# Fitting a nanobody to a charged helical face of a CHASE3 domain

A surface that mixes charged and hydrophobic side chains poses a double problem: a binder must cover the greasy parts while replacing the water it strips from the charges. The helical site on this CHASE3 domain-containing protein from Cytobacillus praedii was such a surface, and the binder was a nanobody (VHH). All structures and binding outcomes here came from computational prediction, and none was measured in an experiment.

Target sequence: MTGTPVCWTKMFKSFLSFKDFKEDLMIESDGIRGYLLSGDSIYLTDYDMARKRLHQRIEELMKTTVDNDAKQIVTELRNLHTNFEDISDSAIKFKITNNEAS

Starting nanobody: QVQLVESGGGLAKPGGSLRLSCVATGTLSDKNPMGWYRQAPGKDRELVAEIARGGSTKYADSVKGRFTISRDDAKNAVYLQMSDLKSEDTAVYYCNIDDITIYGGRATYHNYWGQGTRVTVSS

Predicted complex (target, then binder):
């Protein structure tokens, strides 16, 4: 039963950070989708800015997370986001090269 | 200007090992994927191995279990550990890096190639 008051404070701060993380994921996803559908540069800007913020948040979580189970979850989150970026990069590459072909 | 510099090639005996290195000079962004290709005399260039930014790898059937690709993003580097070398591995090995740069709402795609490093496997 160790760490009950401190544990609650850390859990609440982690929940607030996770909410910001979720919001940036939504901006990133909407940005790449909007860019792929429309070609509008504002969506690509949204994608890139949110992507960079997510990288920063994930690295901060990796540095500050000490619990082994929680650190594994953060590692899996980093892997999933990197895979999403890889797919997004492939789609952007395909859009750029096909637009030049037309 | 980005330049890719390969090193680590040379002469090896069958069953031997070599480690190829490729280091990019200049500014790169995503480096996705990074990989190694090879070209034997009189043949077309072929994929040997590639590694995505997320760590997923892809190998030619002829090198599976013998070669291992790895990357170090902090050094802009990609490596090929070659083990159990065979005479058919003799070729010039080329580093290749795909990069997408996003700036000012524009995406620019670049595909970079090194000058190659020669690997010769003979008794």
């Amino acid at each position: 039963m160790t760490g009950t008051p401190v544990c609650w404070t850390k859990m609440f701060k982690s929940f607030l950070s996770f909410k910001d993380f979720k919001e940036d994921l939504m901006i990133e996803s909407d940005g790449i989708r909007g860019y792929l559908l429309s070609g509008d540069s504002i969506y690509l800007t949204d994608y890139d800015m949110a992507r960079k913020r997510l990288h920063q948040r994930i690295e901060e979580l990796m540095k500050t997370t000490v619990d082994n189970d929680a650190k594994q979850i953060v590692t899996e989150l980093r892997n999933l986001h990197t895979n999403f970026e890889d797919i997004s990069d492939s789609a952007i590459k395909f859009k750029i090269t096909n637009n030049e072909a037309s | 200007q980005v330049q890719l510099v390969e090193s680590g090639g040379g002469l090896a005996k069958p069953g031997g090992s070599l480690r190829l290195s490729c280091v990019a000079t200049g500014t790169l962004s995503d480096k996705n994927p990074m990989g190694w290709y090879r070209q034997a005399p009189g043949k077309d260039r072929e994929l040997v191995a590639e590694i995505a930014r997320g760590g997923s790898t892809k190998y030619a059937d002829s090198v599976k279990g013998r070669f291992t690709i790895s990357r170090d993003d902090a050094k802009n580097a990609v490596y090929l550990q070659m083990s159990d070398l065979k005479s058919e591995d003799t070729a010039v090995y080329y580093c290749n890096i795909d990069d997408i740069t996003i700036y000012g709402g524009r995406a620019t795609y670049h595909n970079y190639w090194g000058q190659g490093t020669r690997v010769t496997v003979s008794s």

Numbering runs sequentially along each chain, with no antibody scheme applied. In the starting model, the nanobody's CDR1 reached target Arg51, its CDR2 sat against the acidic patch around target Asp86, and its CDR3 lay across target Leu44, Tyr47, Ile92, Lys93 and Ile96. Each variant was built on the best design so far, the working design, and compared with it. All substitutions were in the nanobody.

## 1. His110→Asp

His110, in CDR3, had no persistent contact with the target. With His110→Asp engineered in, the nanobody was predicted to be an essentially unchanged partner. The aspartate found no contact either, so the new charge probably had little to act on. The starting sequence remained the working design.

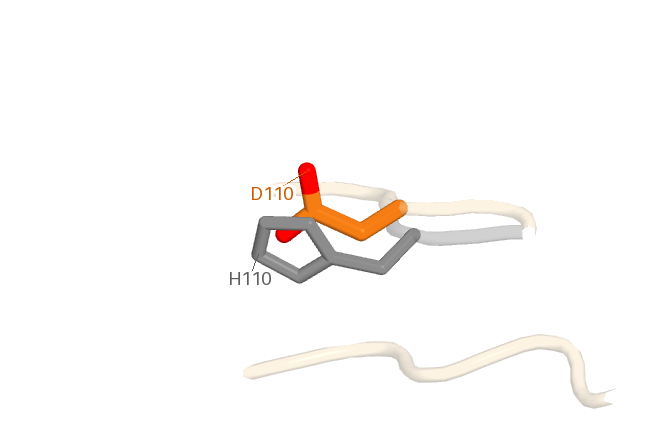
His110→Asp, with no target residue near enough to draw; close-ups show old side chains in gray, new ones in orange and target residues in blue. These views use one predicted model apiece and draw its polar contacts as dashes; the text follows the consensus of the predictions, so the two can differ.

## 2. Gly54→Phe

Gly54, in CDR2, hydrogen-bonded through its backbone to target Asp86. Gly54→Phe made predicted binding weaker and was not kept. The variant could not be placed reliably on the target, so its contacts were unknown. Glycine permits close approach and unusual backbone angles, and a phenyl ring may have cost either.

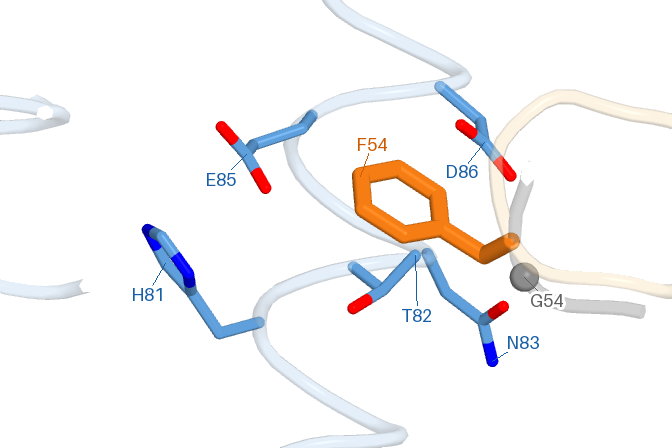
Gly54→Phe, with the variant laid onto the earlier pose beside target His81, Thr82, Asn83, Glu85 and Asp86.

## 3. Ala52→Arg, Asp98→Gln, Arg106→Tyr

Ala52 in CDR2 grazed target Asp86. In CDR3, Asp98 formed a salt bridge with target Lys93, and Arg106 brushed target Leu44. For Ala52→Arg, Asp98→Gln and Arg106→Tyr together, computed binding held about steady, and the working design stood.

Gln98 hydrogen-bonded to Lys93, while Arg52 and Tyr106 made only glancing contacts. A neutral partner for the lysine may have sufficed, although opposing effects could have cancelled.

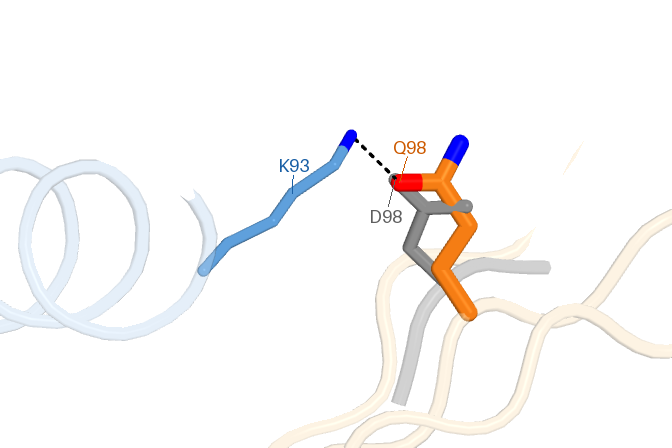
Asp98→Gln beside target Lys93.

## 4. Pro33→Phe, Ala52→Leu, Gly104→Glu, His110→Asp

Pro33 in CDR1 and Gly104 and His110 in CDR3 had no lasting contacts, and Ala52 only skimmed target Asp86. The variant carrying Pro33→Phe, Ala52→Leu, Gly104→Glu and His110→Asp was predicted to be the stronger binder, and it became the working design.

Phe33 lay against target Asp89, Ser90 and Lys93, and Leu52 against Asp86. Glu104 hardly reached target Thr45, and Asp110 stayed free. Elsewhere, nanobody Lys31 settled against target Tyr47 and Asp89, and nanobody Glu50 paired with Lys93, though Ile100 left Asp89. Even charged residues offer methylene groups to pack against, so filling space at 33 and 52 was a plausible explanation, but neither change was isolated.

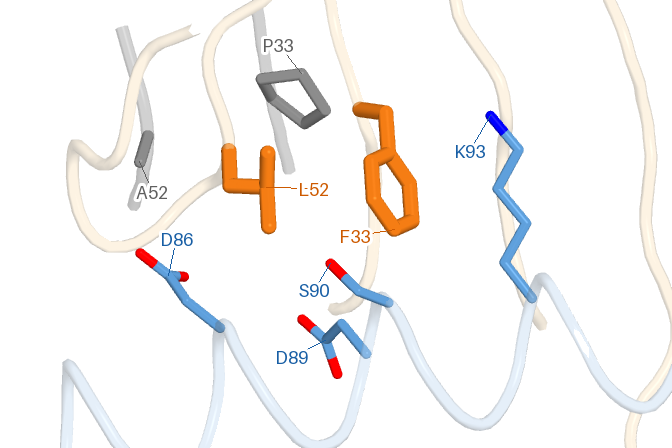
Pro33→Phe and Ala52→Leu with target Asp86, Asp89, Ser90 and Lys93.

## 5. Asp30→Glu, Phe33→His, Thr108→Ile

In CDR1, Asp30 paired with target Arg51, and Phe33 covered target Asp89, Ser90 and Lys93. Thr108 in CDR3 grazed target Ile96. Given Asp30→Glu, Phe33→His and Thr108→Ile, the nanobody was expected to be a looser partner, and the set was dropped.

Glu30 kept the salt bridge and Ile108 remained marginal, but His33 traded the packing for a hydrogen bond to target Asp86. Nanobody Glu50 lost Lys93, Lys31 lost its packing on target Tyr47, and Ser56 lost a backbone bond to Asp86. The polar ring was the likeliest cause, though it was not tested alone.

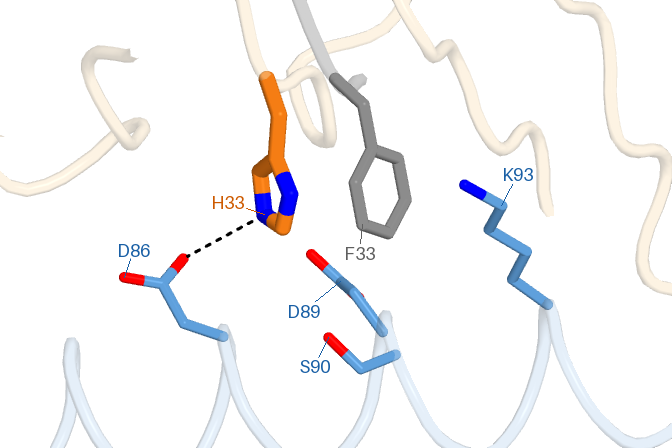
Phe33→His among target Asp86, Asp89, Ser90 and Lys93.

## 6. Lys31→Ile, Leu52→Ile, Ser56→Leu, Ala107→Leu

Lys31 hydrogen-bonded to target Tyr47 and formed a salt bridge with Asp89, despite lying against the like-charged Arg51. Leu52 and Ser56 both met target Asp86, the serine through backbone and side-chain hydrogen bonds, and Ala107 in CDR3 touched target Ile96. Lys31→Ile, Leu52→Ile, Ser56→Leu and Ala107→Leu together weakened modelled binding, and none was kept.

Ile31 made no stable contact, and the neighboring Asp30 lost Arg51. Leu56 retained the backbone bond but had no hydroxyl to offer, and Ile52 still packed on Asp86. Leu107 reached target Tyr35, Leu44, Ile92 and Ile96. The polar losses may have outweighed that added packing.

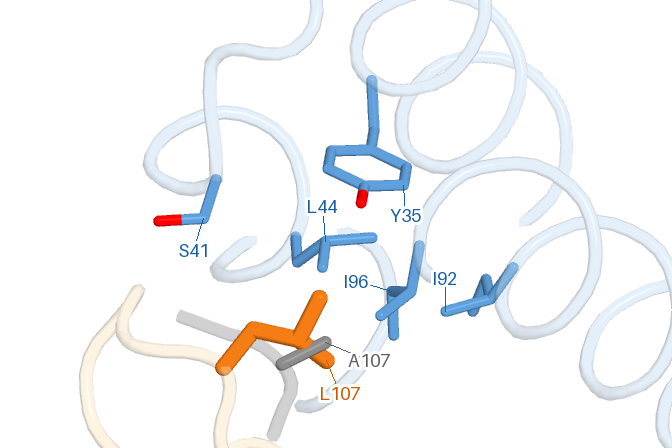
Ala107→Leu with target Tyr35, Ser41, Leu44, Ile92 and Ile96.

## 7. Arg53→Tyr, Gly54→Pro, Ser56→Ile, Thr108→Lys

In CDR2, Arg53 now only brushed target Asp86, while Gly54 and Ser56 hydrogen-bonded to it. Thr108 lay at the edge of target Ile96. For Arg53→Tyr, Gly54→Pro, Ser56→Ile and Thr108→Lys combined, predicted binding was far lower, and the variant was discarded.

No trustworthy pose emerged. Proline lacks a backbone NH and isoleucine a hydroxyl, so the loop may have lost the donors that suited the carboxylate.

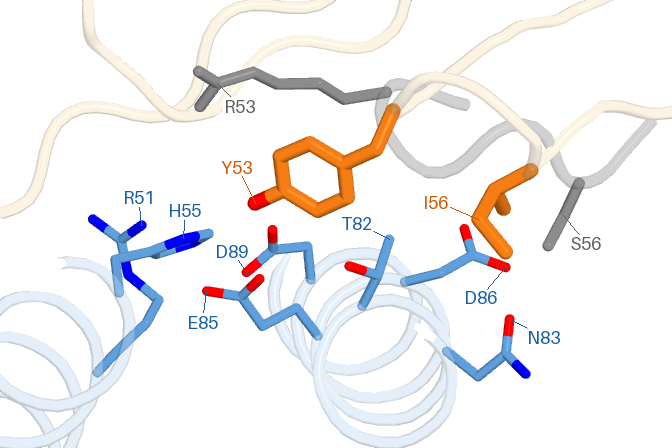
Ser56→Ile and Arg53→Tyr near target Arg51, Thr82, Asn83, Glu85, Asp86 and Asp89.

## 8. Lys31→Tyr, Phe33→Tyr, Gly105→Ser, Ala107→Leu

Lys31 linked target Tyr47 and Asp89, and Phe33 rested on target Asp89, Ser90 and Lys93. In CDR3, the Gly105 backbone bonded to target Thr45, and Ala107 touched Ile96. Versus the working design, the variant with Lys31→Tyr, Phe33→Tyr, Gly105→Ser and Ala107→Leu was modelled as a much weaker binder and was set aside.

Its placement was too uncertain for contacts to be read. Removing the positive charge near Asp89 was one candidate cause, and crowding by the tyrosines another.

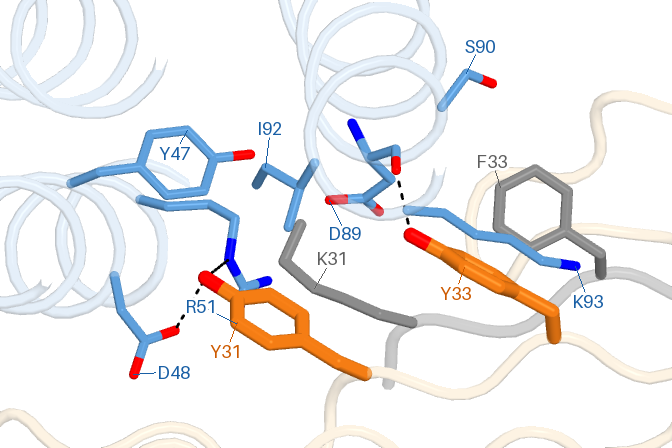
Lys31→Tyr and Phe33→Tyr near target Tyr47, Arg51, Asp89, Ser90 and Lys93.

## 9. Glu50→Gln, Ile100→Trp, Ile102→Lys, Gly105→His

Glu50 in CDR2 paired with target Lys93. In CDR3, Ile100 sat on target Ile92, Lys93 and Ile96, Ile102 sat on Leu44, Tyr47 and Asp48, and Gly105 bonded to Thr45. With Glu50→Gln, Ile100→Trp, Ile102→Lys and Gly105→His installed, the nanobody was predicted to be a far looser partner, so the working design stayed.

Gln50 scarcely reached Lys93, Trp100 shifted to Leu44, and Lys102 exchanged its packing for a hydrogen bond to Thr45. The His105 backbone bonded to target Ser41. Losing both isoleucine footprints and a salt bridge at once probably accounted for the drop.

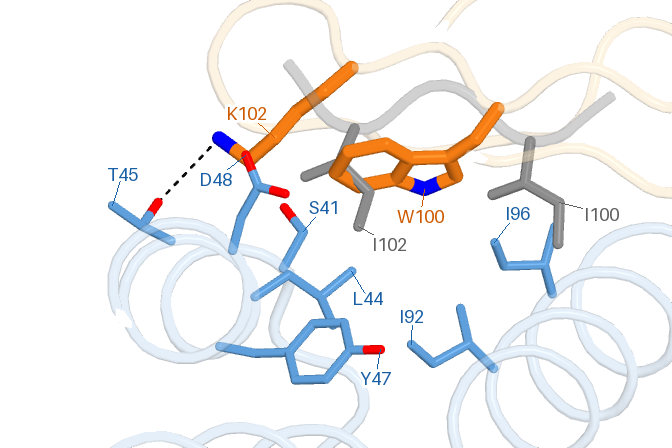
Ile100→Trp and Ile102→Lys with target Leu44, Thr45, Tyr47, Asp48, Ile92 and Ile96.

## 10. Lys31→Arg, Phe33→Pro, Leu52→Ala, Glu104→Gly

Lys31 engaged target Tyr47 and Asp89, Phe33 and Leu52 covered the stretch from target Asp86 to Lys93, and Glu104 grazed Thr45. Lys31→Arg, together with the reversions Phe33→Pro, Leu52→Ala and Glu104→Gly, made computed binding much weaker, and the variant was rejected.

Arg31 formed salt bridges with target Asp48 and Asp89 but left Tyr47. Ala52 still met Asp86, whereas Pro33 and Gly104 had no steady partners. Nanobody Glu50 lost Lys93, and Gly54 and Ser56 lost their backbone bonds to Asp86. Bulk at 33 and 52 may have helped seat CDR2, although the arginine confounded that reading.

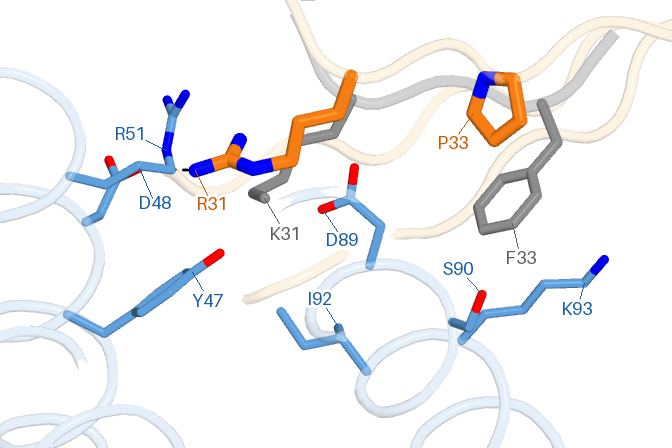
Lys31→Arg and Phe33→Pro with target Tyr47, Asp48, Arg51, Asp89, Ser90 and Lys93.

## 11. Asp30→Ser, Lys31→Leu, Ser56→Leu

Asp30 and Lys31 formed salt bridges with target Arg51 and Asp89, respectively, and Ser56 bonded to Asp86. For Asp30→Ser, Lys31→Leu and Ser56→Leu, expected binding was lower, and they were not carried forward.

Ser30 and Leu31 both disengaged, and Leu56 merely brushed target Asn83 and Ile87. A new hydrogen bond from nanobody Asn32 to Asp89 apparently did not compensate. As in variant 6, greasy side chains seemed poor replacements for polar partners here.

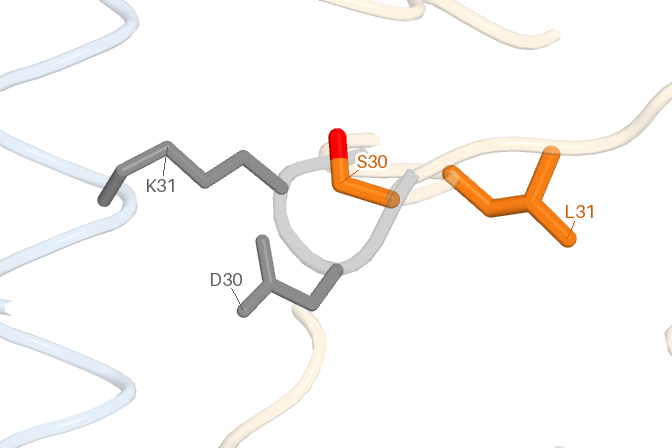
Lys31→Leu and Asp30→Ser, with the old binder laid onto the new pose and no target residue close enough to draw.

## 12. Ile100→Leu

Ile100 packed against target Ile92, Lys93 and Ile96. Versus the working design, the Ile100→Leu variant was predicted to be the weaker binder, and isoleucine stayed. Leu100 touched only Ile92. Since the two residues are isomers, the difference probably lay in shape, with branching at the β-carbon fitting this spot better.

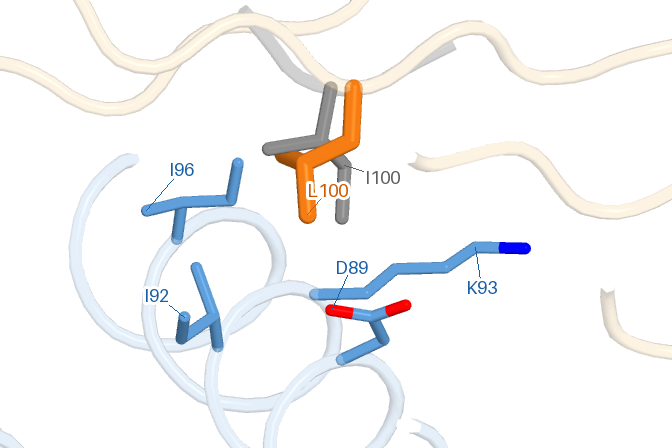
Ile100→Leu with target Asp89, Ile92, Lys93 and Ile96.

## 13. Ala107→Leu

Ala107 reached only target Ile96. With Ala107→Leu alone engineered in, the nanobody was predicted to be a tighter partner, and this became the working design.

Leu107 kept Ile96 and added target Tyr35 and Leu44, while the nanobody's Gly105 backbone gained a hydrogen bond to target Ser41. The leucine probably buried hydrophobic surface that a methyl group could not reach. The losses in variants 6 and 8 therefore seemed to come from the accompanying substitutions.

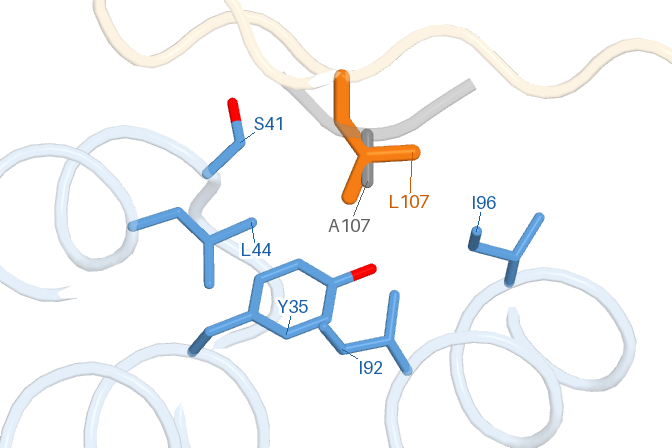
Ala107→Leu beside target Tyr35, Ser41, Leu44, Ile92 and Ile96.

## 14. Gly55→Pro, Ser56→Gly, Gly105→Ser

Gly55 and Ser56 in CDR2 both hydrogen-bonded to target Asp86, and Gly105 to target Ser41. Gly55→Pro, Ser56→Gly and Gly105→Ser made modelled binding far weaker and were abandoned.

Pro55 lost its hydrogen bond and Gly56 kept only the backbone one. Ser105 actually gained contacts, with target Thr45 and Ile42, though nanobody Ile100 slipped off target Ile96. Stripping donors from around Asp86 was the most plausible cause.

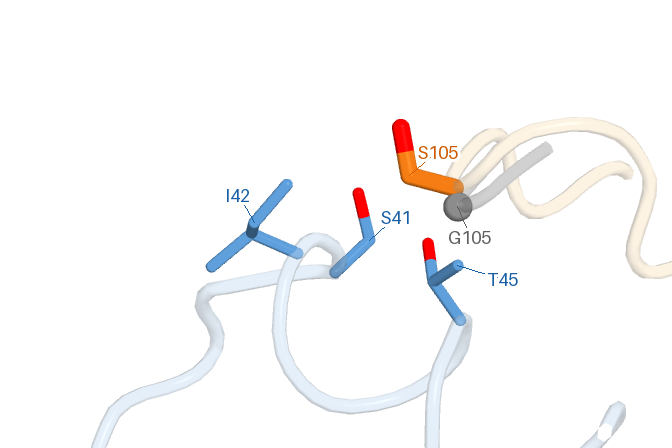
Gly105→Ser with target Ser41, Ile42 and Thr45.

## 15. Leu52→Phe

Leu52 rested against target Asp86. For Leu52→Phe, predicted binding was lower, and leucine was retained. Phe52 touched Asp86 but nothing new, while nanobody Gly55 lost its bond to that residue and Ile100 lost target Lys93 and Ile96. In these surroundings, which included Phe33, the ring may have been too bulky to seat well.

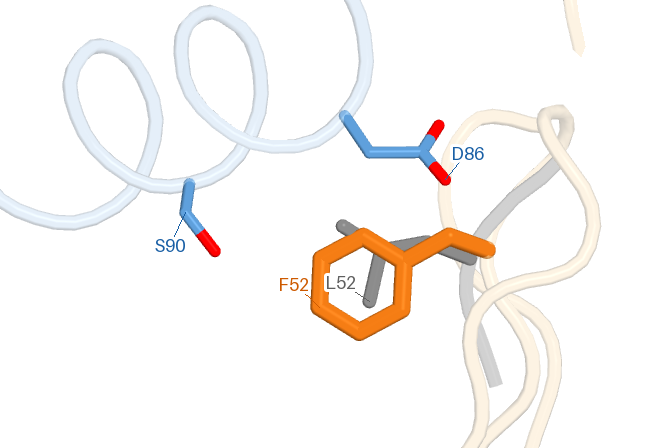
Leu52→Phe with target Asp86 and Ser90.

## 16. Ile100→Tyr

Ile100 still lay on target Ile92, Lys93 and Ile96. The Ile100→Tyr variant was computed to bind more weakly than the working design and was dropped.

Tyr100 hydrogen-bonded to target Asp89 and packed on it and Ile92, but gave up Lys93 and Ile96. Nanobody Leu107 lost target Tyr35, and Tyr109 lost target Thr97. Like leucine and tryptophan, tyrosine seemed unable to reproduce the fit of isoleucine.

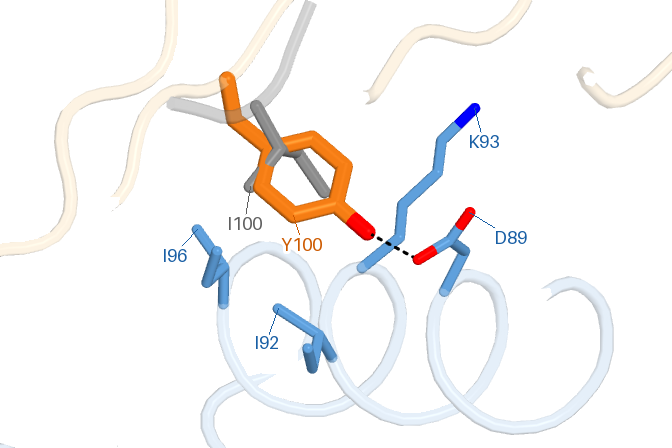
Ile100→Tyr with target Asp89, Ile92, Lys93 and Ile96.

## 17. Phe33→Ile, Leu52→Phe, Tyr103→Ser

Phe33 covered target Asp89, Ser90 and Lys93, Leu52 touched Asp86, and Tyr103 in CDR3 had no consistent contact. With Phe33→Ile, Leu52→Phe and Tyr103→Ser introduced, the nanobody was expected to be a tighter partner, and it became the working design.

Ile33 held Asp89 and Lys93, Phe52 spread over Asp86, Asp89 and Ser90, and Ser103 stayed free. Nanobody Lys58 gained a hydrogen bond to Ser90, and Asp98 and Tyr109 packed on Lys93, although Ile100 lost Lys93 and both it and Leu107 lost target Ile96. Because Leu52→Phe alone had lowered predicted binding, the smaller residue at 33 plausibly made room for the ring. A contribution from Ser103 could not be excluded.

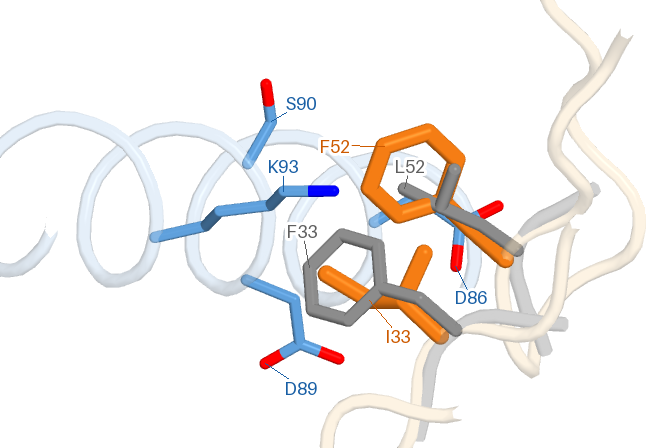
Phe33→Ile and Leu52→Phe with target Asp86, Asp89, Ser90 and Lys93.

## 18. Gly105→Pro

Gly105 now only skimmed target Ser41, Leu44 and Thr45. Gly105→Pro made predicted binding weaker and was not adopted. Pro105 made a backbone hydrogen bond to Ser41 and nanobody Leu107 regained target Ile96, but Lys31 lost a salt bridge to target Glu85 and Tyr109 came off Lys93. These mixed changes did not clearly explain the result, though proline may have constrained the loop unfavorably.

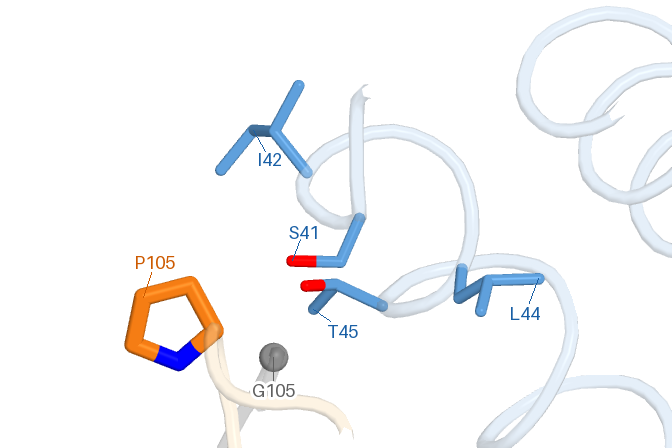
Gly105→Pro with target Ser41, Ile42, Leu44 and Thr45.

## 19. Gly54→Val

Gly54 retained its backbone hydrogen bond to target Asp86. For Gly54→Val, computed binding was much lower, and glycine stayed. Val54 packed on target Thr82 and Asp86 but lost that bond. Nanobody Tyr109 left target Lys93, while Leu107 regained Ile96. Taken with the phenylalanine and proline variants, this suggested that the turn needed glycine's small size or backbone freedom.

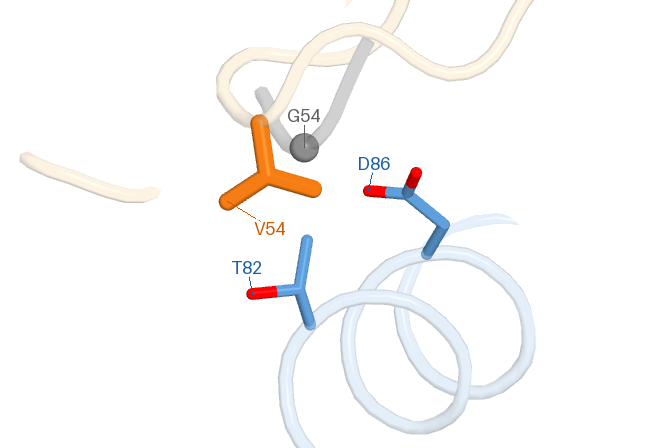
Gly54→Val with target Thr82 and Asp86.

## The final design and what the target wants

Variant 17 was the best overall, with a confidently modelled interface and predicted binding far better than at the start. It differed from the starting nanobody by Pro33→Ile, Ala52→Phe, Tyr103→Ser, Gly104→Glu, Ala107→Leu and His110→Asp.

Final nanobody: QVQLVESGGGLAKPGGSLRLSCVATGTLSDKNIMGWYRQAPGKDRELVAEIFRGGSTKYADSVKGRFTISRDDAKNAVYLQMSDLKSEDTAVYYCNIDDITISEGRLTYDNYWGQGTRVTVSS

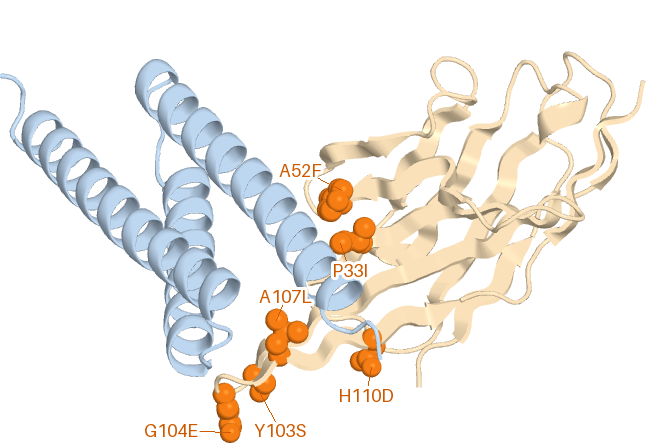
The final complex, with the target in pale blue, the nanobody in pale orange and side chains that differ from the start as orange spheres.

On the charged part of the site, the predictions favored complementary polar groups. Nanobody Gly54 and Ser56 supplied hydrogen bonds to target Asp86, with Lys58 bonding to target Ser90. Nanobody Asp30 faced target Arg51, Lys31 reached target Tyr47, Glu85 and Asp89, and Glu50 and Asp98 paired with target Lys93. Of these, only Gly54 was tested singly, and Asp98 gave way to glutamine in a variant with little predicted change.

For packing, the predictions favored nonpolar side chains of matched size. Nanobody Ile33 and Phe52 together covered the helix from target Asp86 to Lys93. In CDR3, Ile100 suited target Ile92, Ile102 lay on target Tyr47 and Asp48, and Tyr109 on target Lys93, Ile96 and Thr97. Leucine at 107, against target Tyr35, Leu44 and Ile92, was the one gain traced to a single substitution.

The predictions argued against replacing Gly54 or Ile100, putting proline at 55 or 105, exchanging Lys31 or Ser56 for hydrophobic residues, and placing phenylalanine at both 33 and 52, although the evidence at 31, 55 and 56 came only from combined substitutions.